# Mutations in a minibinder directed at a bacterial DUF3037 domain-containing protein

A tryptophan, the only one in the target sequence, marked the site addressed on this bacterial DUF3037 domain-containing protein. It lay on a largely helical surface, together with alanines, isoleucines, prolines and a phenylalanine.

Target sequence: MPTLHTYDYAVIRVVPRVEREEFINVGVIVSCPGARHLEAAIEIDPARLRAFAPALDQEALQPWLDAIVAICRGDANAGPIAQLPARARFHFLTAKRSSVVQMSSTHVGRTTDPAGVVEHLMTKMVRVPE

Starting minibinder, 92 residues: MSEAVKRLLRAGAEHVRRLVALLEEIQRGKGRMSRAEKAENAKILRENIAIAKDFIRKVRAGEMSQKTRIYSILNLQLAIGASRELIEELEA

Predicted complex (target, then binder):
Amino acid sequence: MPTLHTYDYAVIRVVPRVEREEFINVGVIVSCPGARHLEAAIEIDPARLRAFAPALDQEALQPWLDAIVAICRGDANAGPIAQLPARARFHFLTAKRSSVVQMSSTHVGRTTDPAGVVEHLMTKMVRVPE
Amino acid sequence: MSEAVKRLLRAGAEHVRRLVALLEEIQRGKGRMSRAEKAENAKILRENIAIAKDFIRKVRAGEMSQKTRIYSILNLQLAIGASRELIEELEA
Repeated sequence: MPTLHTYDYAVIRVVPRVEREEFINVGVIVSCPGARHLEAAIEIDPARLRAFAPALDQEALQPWLDAIVAICRGDANAGPIAQLPARARFHFLTAKRSSVVQMSSTHVGRTTDPAGVVEHLMTKMVRVPE
Repeated sequence: MSEAVKRLLRAGAEHVRRLVALLEEIQRGKGRMSRAEKAENAKILRENIAIAKDFIRKVRAGEMSQKTRIYSILNLQLAIGASRELIEELEA
């Protein structure tokens, strides 16, 4: 029988003007401790982001998104949070903050396929349906 | 150093002061927590204080590559967010 795992996730958002409370979903972060799985994925559709926030400098945004992924991955050069255990990295990354890149509230799910959760959530929460 | 970074450093220092004050209150026995809860919360507070102080030092130092600067600033932003959340939980 496949093992049923509990996971937590948050949606990664670009918030061009924090005071306006307008955002577009650009990625997800998923933590499944029982499977030792922590992963983030980001996918920008440049035309959609430009239509949503024409004044946003997408080139200036990209290194910040890359840094979030690097911290989630635990990269040696991504600072001391990246060196913490995976559960702590998820907690820091998903804490509420006022910035152009924010996270949704955390949510709980269950799966028999922890490695597939990121792709499933990207399709559901981020990509525009065809 | 940009004005945005200066504001971030001031916010970080303020959050460290609030965390230290909360830690001292918990150590004096304030609140509705059991002895085990007080010990665990003190440990969490000390960890958050140390991380925030380290990031403040690194961001203030300032003379590094763009990539390293982005990582240091992001790490400080994350530390402030987590500290705010912790303060809200413990003061509730």

All structures and outcomes were computed, not measured, with each mutation's effect inferred from the predicted interface.

The starting binder relied mainly on helix 3, whose Ile70, Ile73 and Leu74 surrounded target Trp64. Binder Tyr71 and Asn75 met the target loop around Ala78, Leu78 lay against target Ile81, Leu93 and Arg97, and Ala82 faced target Phe92. Every mutation was made in the binder, and each variant was compared with the template, the best design up to that point.

## Leucine 74 to valine

Engineered into the template, the leucine 74 to valine mutation loosened predicted binding. Leu74 had touched target Trp64, Ala67, Ile68 and Ile71, whereas the shorter valine missed both isoleucines. A new hydrogen bond from binder Gln77 to target Trp64 apparently did not compensate.

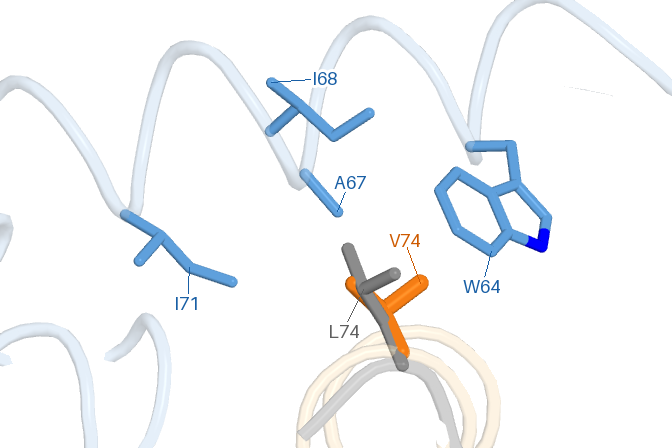
Leucine 74 to valine, with the old side chain gray, the new one orange, and target Trp64, Ala67, Ile68 and Ile71 blue. The close-ups each come from a single predicted structure, whose polar contacts are dashed; only those that persist from model to model count as bonds in the text.

## Leucine 78 to isoleucine

Carrying leucine 78 to isoleucine, the design was predicted to bind more weakly than the template. The side chain exchanged target Leu93 for Phe92, and binder Asn75 lost its hydrogen bond to target Ala78. Branching nearer the backbone may have disturbed the seating of helix 3.

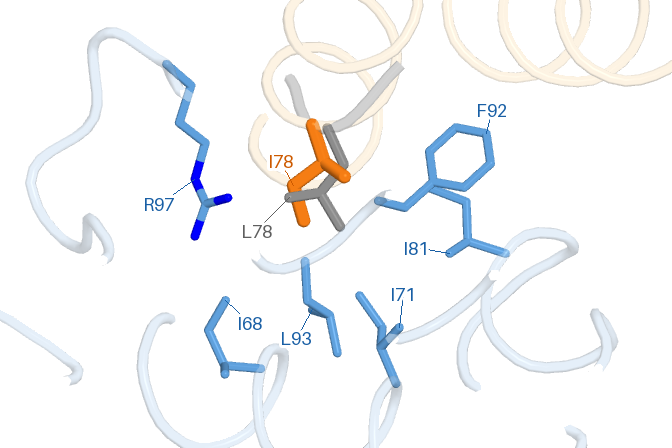
Leucine 78 to isoleucine among target Ile81, Phe92, Leu93 and Arg97.

## Alanine 13 to asparagine, asparagine 75 to serine

The computed effect of alanine 13 to asparagine with asparagine 75 to serine was reduced binding. Position 13, in helix 1, made no lasting contact in either form. Serine lost Asn75's hydrogen bonds to the backbone of target Ala78 and Ile81, a plausible cause, although neither mutation was tested alone.

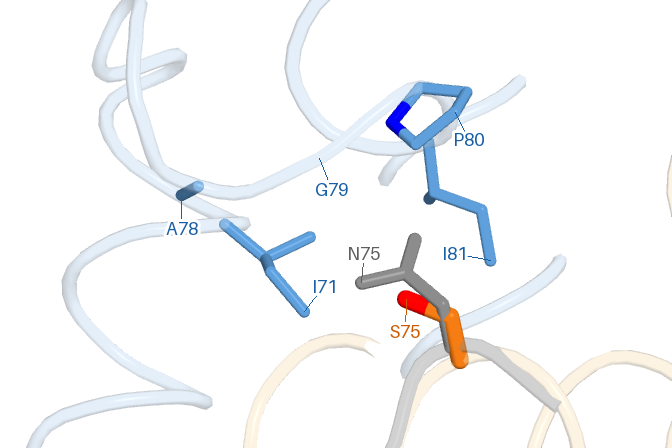
Asparagine 75 to serine beside target Ala78, Gly79, Pro80 and Ile81.

## Aspartate 54 to lysine, isoleucine 73 to phenylalanine

Introduced together, aspartate 54 to lysine and isoleucine 73 to phenylalanine weakened modelled binding. Position 54, in helix 2, reversed its charge and lost a glancing contact with target Pro80. Phenylalanine rested on target Trp64 as isoleucine had, so the contacts left the decline unexplained.

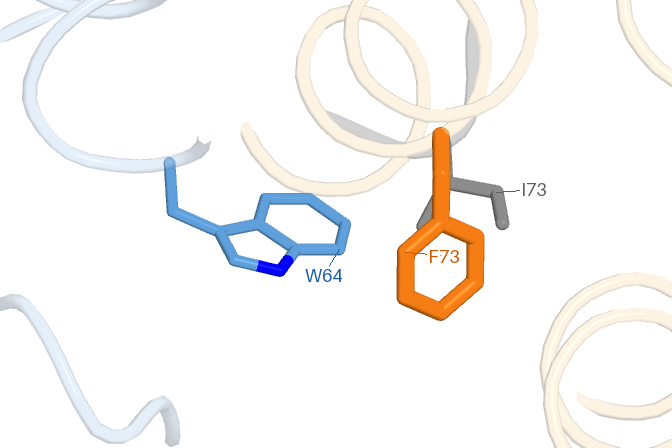
Isoleucine 73 to phenylalanine against target Trp64.

## Isoleucine 70 to leucine

With isoleucine 70 to leucine, the binder was expected to bind far more weakly than the template. Ile70 had rested on target Pro63 and Trp64, but the variant could not be placed reliably on the target. Since these residues are isomers, side-chain shape probably mattered here.

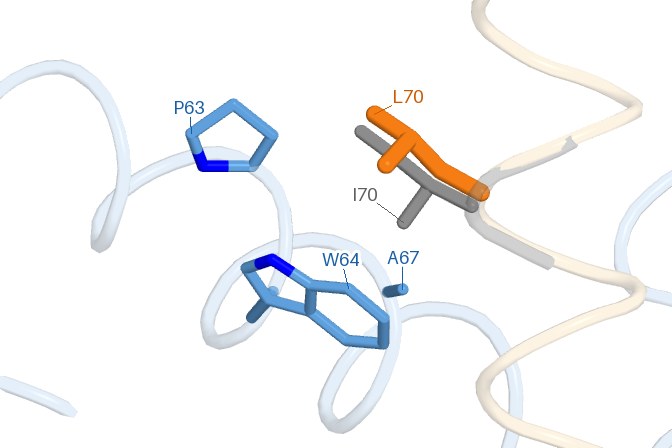
Isoleucine 70 to leucine near target Pro63, Trp64 and Ala67.

## Lysine 58 to methionine, asparagine 75 to isoleucine

Judged against the template, lysine 58 to methionine with asparagine 75 to isoleucine brought a large improvement in predicted binding. Position 58, in helix 2, lost its faint contact with target Pro80. Ile75 gave up asparagine's hydrogen bonds and lay against that proline, while binder Phe55 left it. From helix 1, Val16 now reached target Pro80 and Ile81, and Arg17 also met Pro80.

This repacking around a nonpolar patch may have outweighed the lost bonds, but the gain could not be assigned to either mutation. Both were carried forward in the new template.

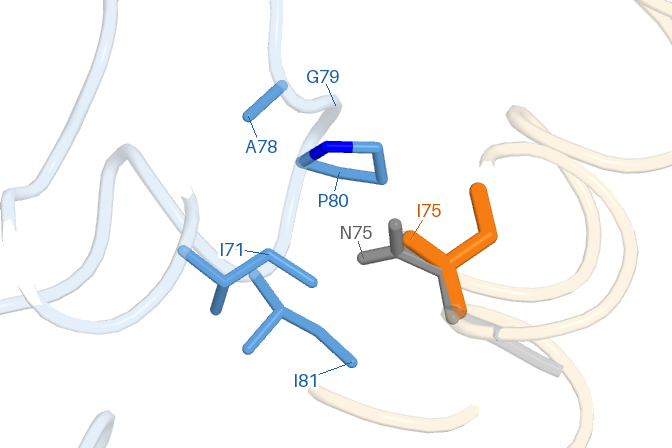
Asparagine 75 to isoleucine beside target Ala78, Gly79, Pro80 and Ile81.

## Alanine 13 to leucine, leucine 74 to isoleucine

Built into the new template, alanine 13 to leucine and leucine 74 to isoleucine greatly loosened computed binding. Position 13 still only grazed target Pro80. Ile74, like valine earlier, missed target Ile68 and Ile71, suggesting that β-branched residues fitted poorly, though Leu13 may have contributed.

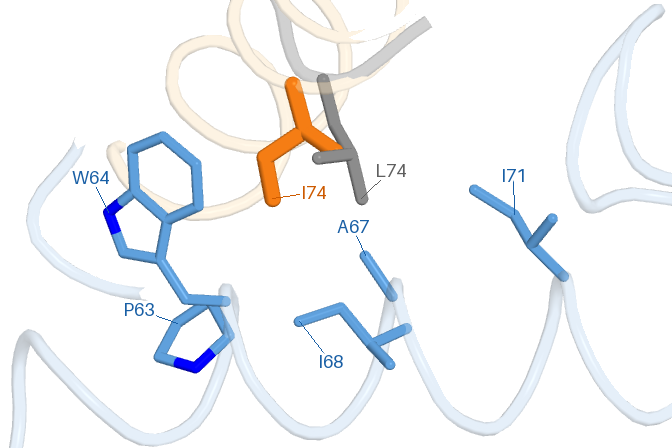
Leucine 74 to isoleucine facing target Trp64, Ala67, Ile68 and Ile71.

## Glutamine 66 to methionine, glutamate 85 to aspartate

Bearing glutamine 66 to methionine and glutamate 85 to aspartate, the variant was modelled as a weaker binder. At opposite ends of helix 3, position 66 lost light contacts with target Ala60 and Pro63, and position 85 traded packing against target Ala95 for a hydrogen bond to the Lys96 backbone. Binder Leu78 also left target Phe92, so lost packing perhaps outweighed the new bond.

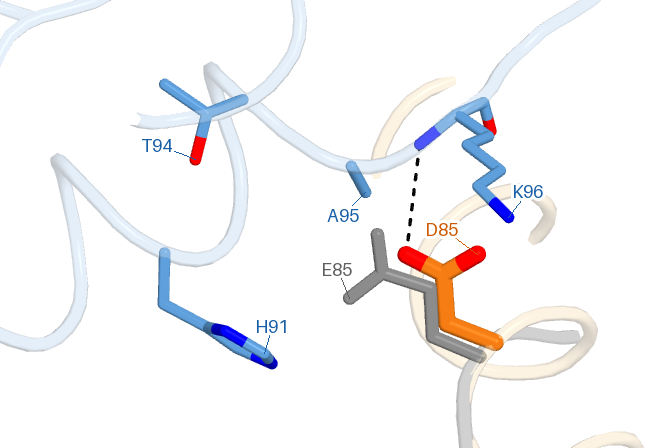
Glutamate 85 to aspartate near target Ala95 and Lys96.

## Alanine 82 to glycine

The predicted effect of alanine 82 to glycine was a large reduction in binding. The alanine methyl group had sat against target Phe92, and without it no dependable binding arrangement emerged. Both the missing contact and glycine's tendency to destabilize helices could have contributed.

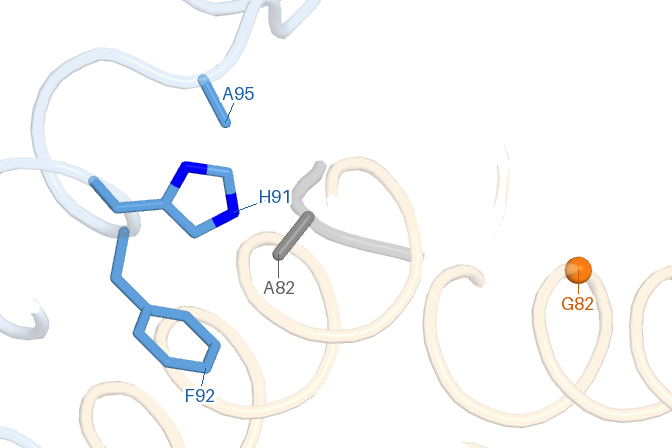
Alanine 82 to glycine, overlaid on the template's pose, with target His91, Phe92 and Ala95.

## Isoleucine 75 to lysine

Placed in the template, the isoleucine 75 to lysine mutation sharply weakened predicted binding. Ile75 had leaned on target Pro80, whereas the variant's position on the target was uncertain. A charge was probably costly to bury beside the nonpolar Pro80 and Ile81.

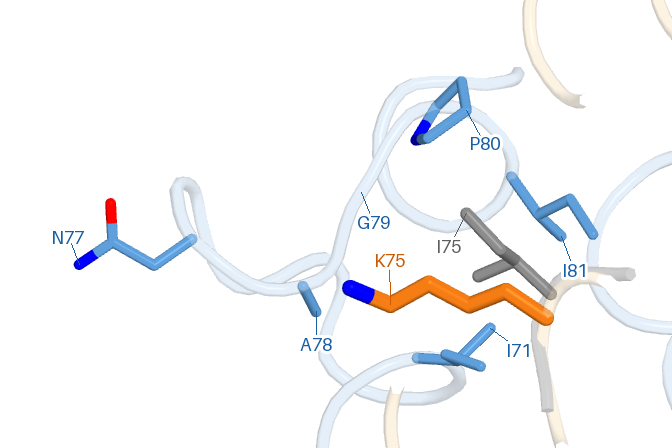
Isoleucine 75 to lysine near target Ala78, Pro80 and Ile81.

## Glycine 81 to glutamine

Carrying glycine 81 to glutamine, the design was computed to bind far more weakly. Binder Gly81, in helix 3, had skimmed target Ala95 and Lys96, while glutamine pressed against target Arg97. Despite that added contact, the bulk may have hindered close approach of the helix.

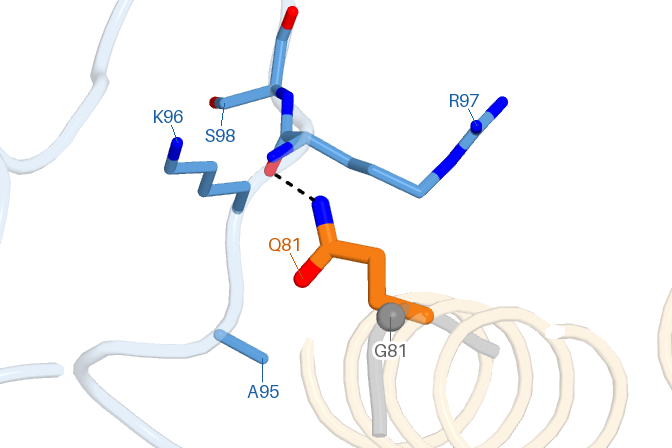
Glycine 81 to glutamine beside target Ala95, Lys96, Arg97 and Ser98.

## Alanine 13 to lysine

Relative to the template, alanine 13 to lysine produced a large drop in modelled binding. Ala13 had lightly touched target Pro80, and the variant yielded no trustworthy complex. A long, charged residue may have been hard to accommodate where helix 1 approached the proline.

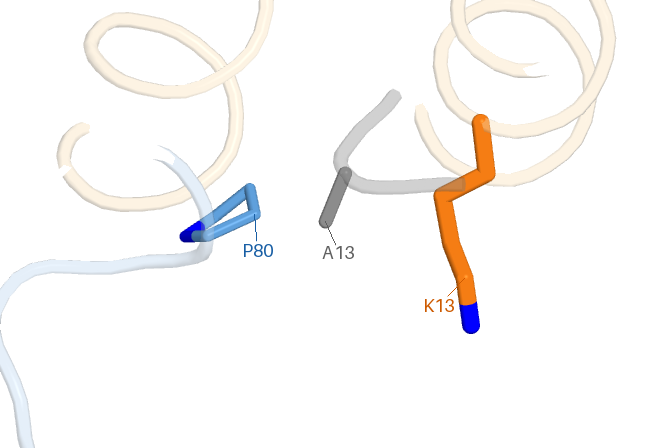
Alanine 13 to lysine, overlaid on the template's pose, with target Pro80.

## Leucine 74 to phenylalanine

Engineered into the template, leucine 74 to phenylalanine greatly loosened predicted binding. The ring kept leucine's partners and added target Leu93 and Arg97, but binder Tyr71 lost target Ala70 and binder Ile73 lost target Trp64. The larger residue probably overfilled the pocket at its neighbors' expense.

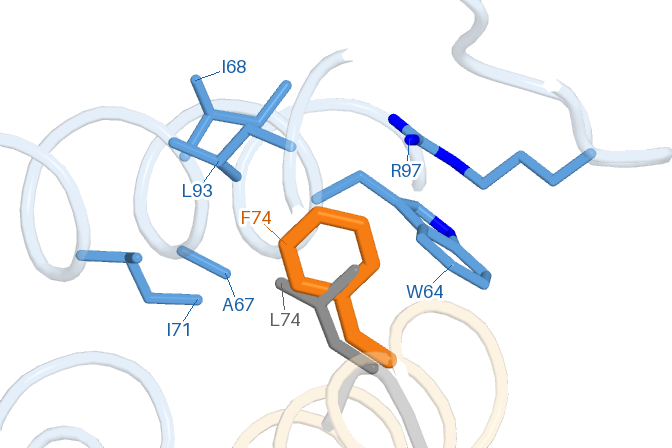
Leucine 74 to phenylalanine among target Trp64, Ile68, Ile71, Leu93 and Arg97.

## Glutamate 85 to leucine

With glutamate 85 to leucine, binding was expected to be far weaker than the template's. Glu85 had lain against target Ala95, whereas leucine only brushed target His91. An acidic side chain may have better suited this edge, near the target's basic Lys96 and Arg97.

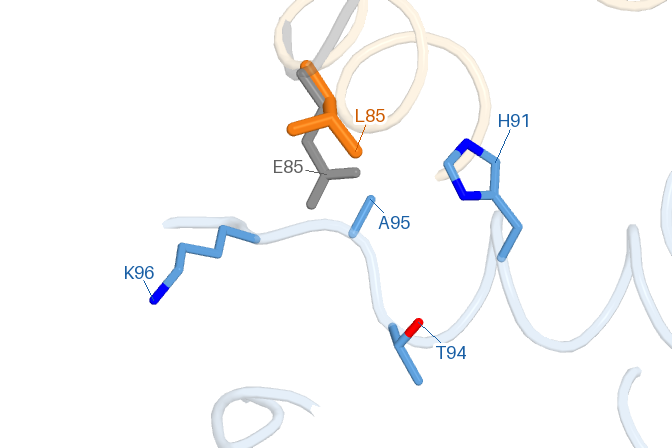
Glutamate 85 to leucine near target His91, Ala95 and Lys96.

## Alanine 13 to leucine, valine 16 to glutamate

The joint effect of alanine 13 to leucine and valine 16 to glutamate was a large reduction in computed binding. Both new residues contacted target Pro80, but position 16 lost target Ile81, and binder Leu74 lost target Ile68 and Ile71. Added bulk and charge on helix 1 may together have unseated helix 3.

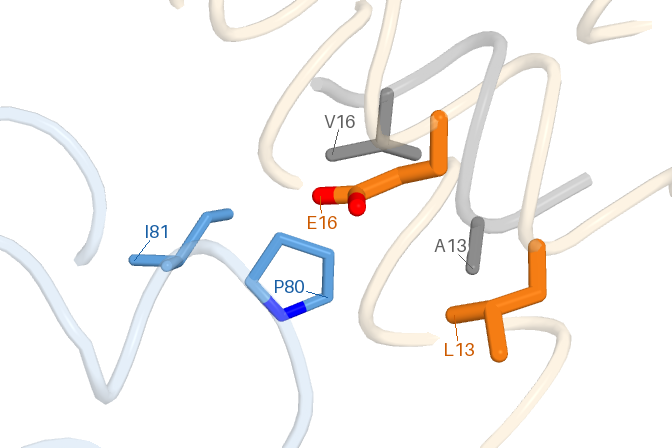
Valine 16 to glutamate and alanine 13 to leucine beside target Pro80 and Ile81.

## Leucine 74 to valine, alanine 79 to valine

Added to the template, leucine 74 to valine and alanine 79 to valine weakened modelled binding. Val79, in helix 3, made firmer contact with target Phe92 than alanine had. Val74 again fell short of target Ile68 and Ile71, consistent with its effect alone.

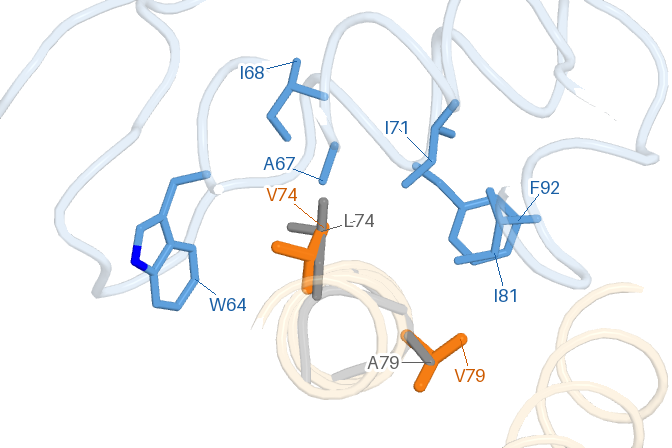
Leucine 74 to valine and alanine 79 to valine with target Trp64, Ile68, Ile71 and Phe92.

## Alanine 13 to serine, isoleucine 73 to serine

Bearing alanine 13 to serine and isoleucine 73 to serine, the variant was predicted to be a weaker binder. Position 13 kept its marginal contact with target Pro80, while Ser73 scarcely reached target Trp64. Reduced nonpolar cover of the indole ring was a plausible cause, though not isolated.

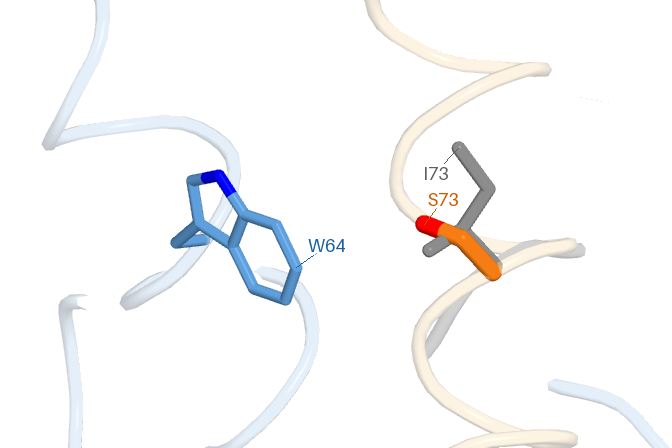
Isoleucine 73 to serine beside target Trp64.

## Glutamine 66 to lysine, glutamine 77 to glutamate

The computed effect of glutamine 66 to lysine with glutamine 77 to glutamate was a steep fall in binding. Position 66 lost its slight contacts with target Ala60 and Pro63. Position 77, midway along helix 3, now grazed target Ser98 and Ser99 as well as Trp64. These small changes did not explain so large a loss.

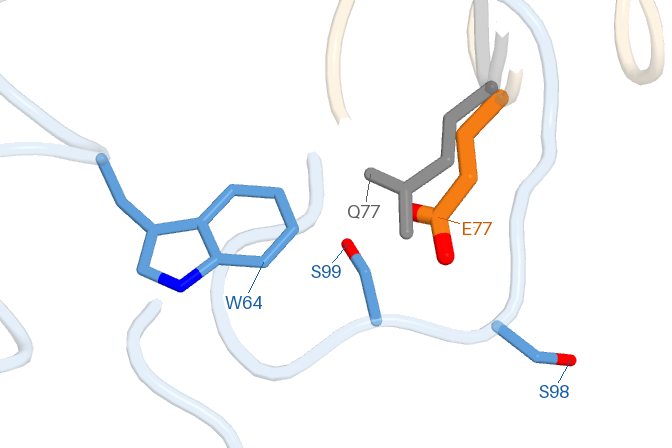
Glutamine 77 to glutamate near target Trp64, Ser98 and Ser99.

## Isoleucine 75 to glutamine

Introduced into the template, the isoleucine 75 to glutamine mutation tightened predicted binding. Glutamine kept the contact with target Pro80, added Gly79 and Ile81, and restored the hydrogen bonds to the Ala78 and Ile81 backbone. Binder Ala13 also settled against target Pro80, and binder Tyr71 against target Asn77. The long, neutral amide appeared to combine asparagine's hydrogen bonding with isoleucine's packing, and the mutation was kept.

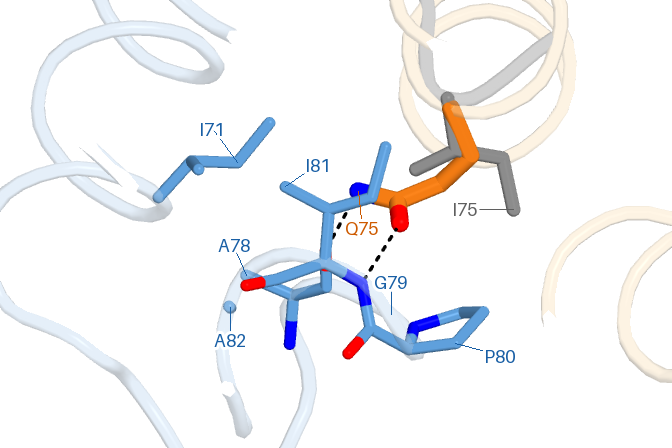
Isoleucine 75 to glutamine beside target Ala78, Gly79, Pro80 and Ile81.

## Lysine 58 to methionine with asparagine 75 to glutamine

The best design overall differed from the start by lysine 58 to methionine and asparagine 75 to glutamine. It was predicted to bind far better, with a confidently modelled interface.

Final sequence: MSEAVKRLLRAGAEHVRRLVALLEEIQRGKGRMSRAEKAENAKILRENIAIAKDFIRMVRAGEMSQKTRIYSILQLQLAIGASRELIEELEA

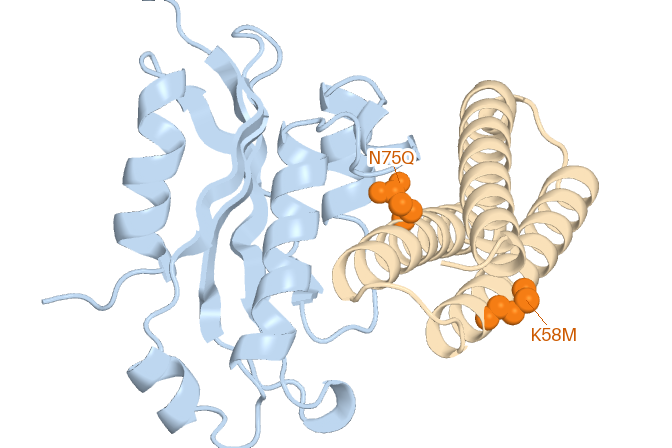
The final complex, with the target pale blue, the binder pale orange, and the mutated Met58 and Gln75 side chains as orange spheres.

The predictions favored a binder helix with closely fitted aliphatic residues: Ile70, Ile73 and Leu74 around target Trp64, Leu78 among target Ile81, Phe92, Leu93 and Arg97, and Ala82 against Phe92. Position 75 did best with a neutral amide that both packed and hydrogen-bonded to the target backbone. Glycine was preferred at binder position 81, and glutamate at 85, where it finally bonded to the target Lys96 backbone.

Helix 1 added the small, nonpolar Ala13 and Val16 at target Pro80. Binder Arg17 also met that proline, Val20 and Leu23 covered target Phe92, and Tyr71 spanned target Ala67, Ala70, Asn77 and Ala78, though these binder positions were never varied. Met58 lay outside the interface, and its own contribution remained unknown.

The predictions argued against swapping leucine and isoleucine in the interface core, shrinking or enlarging Leu74, adding bulk at position 81, removing the Ala82 methyl group, making position 85 nonpolar, and introducing charge at positions 13, 16 or 75 beside target Pro80. The evidence for positions 16 and 73 came only from paired mutations.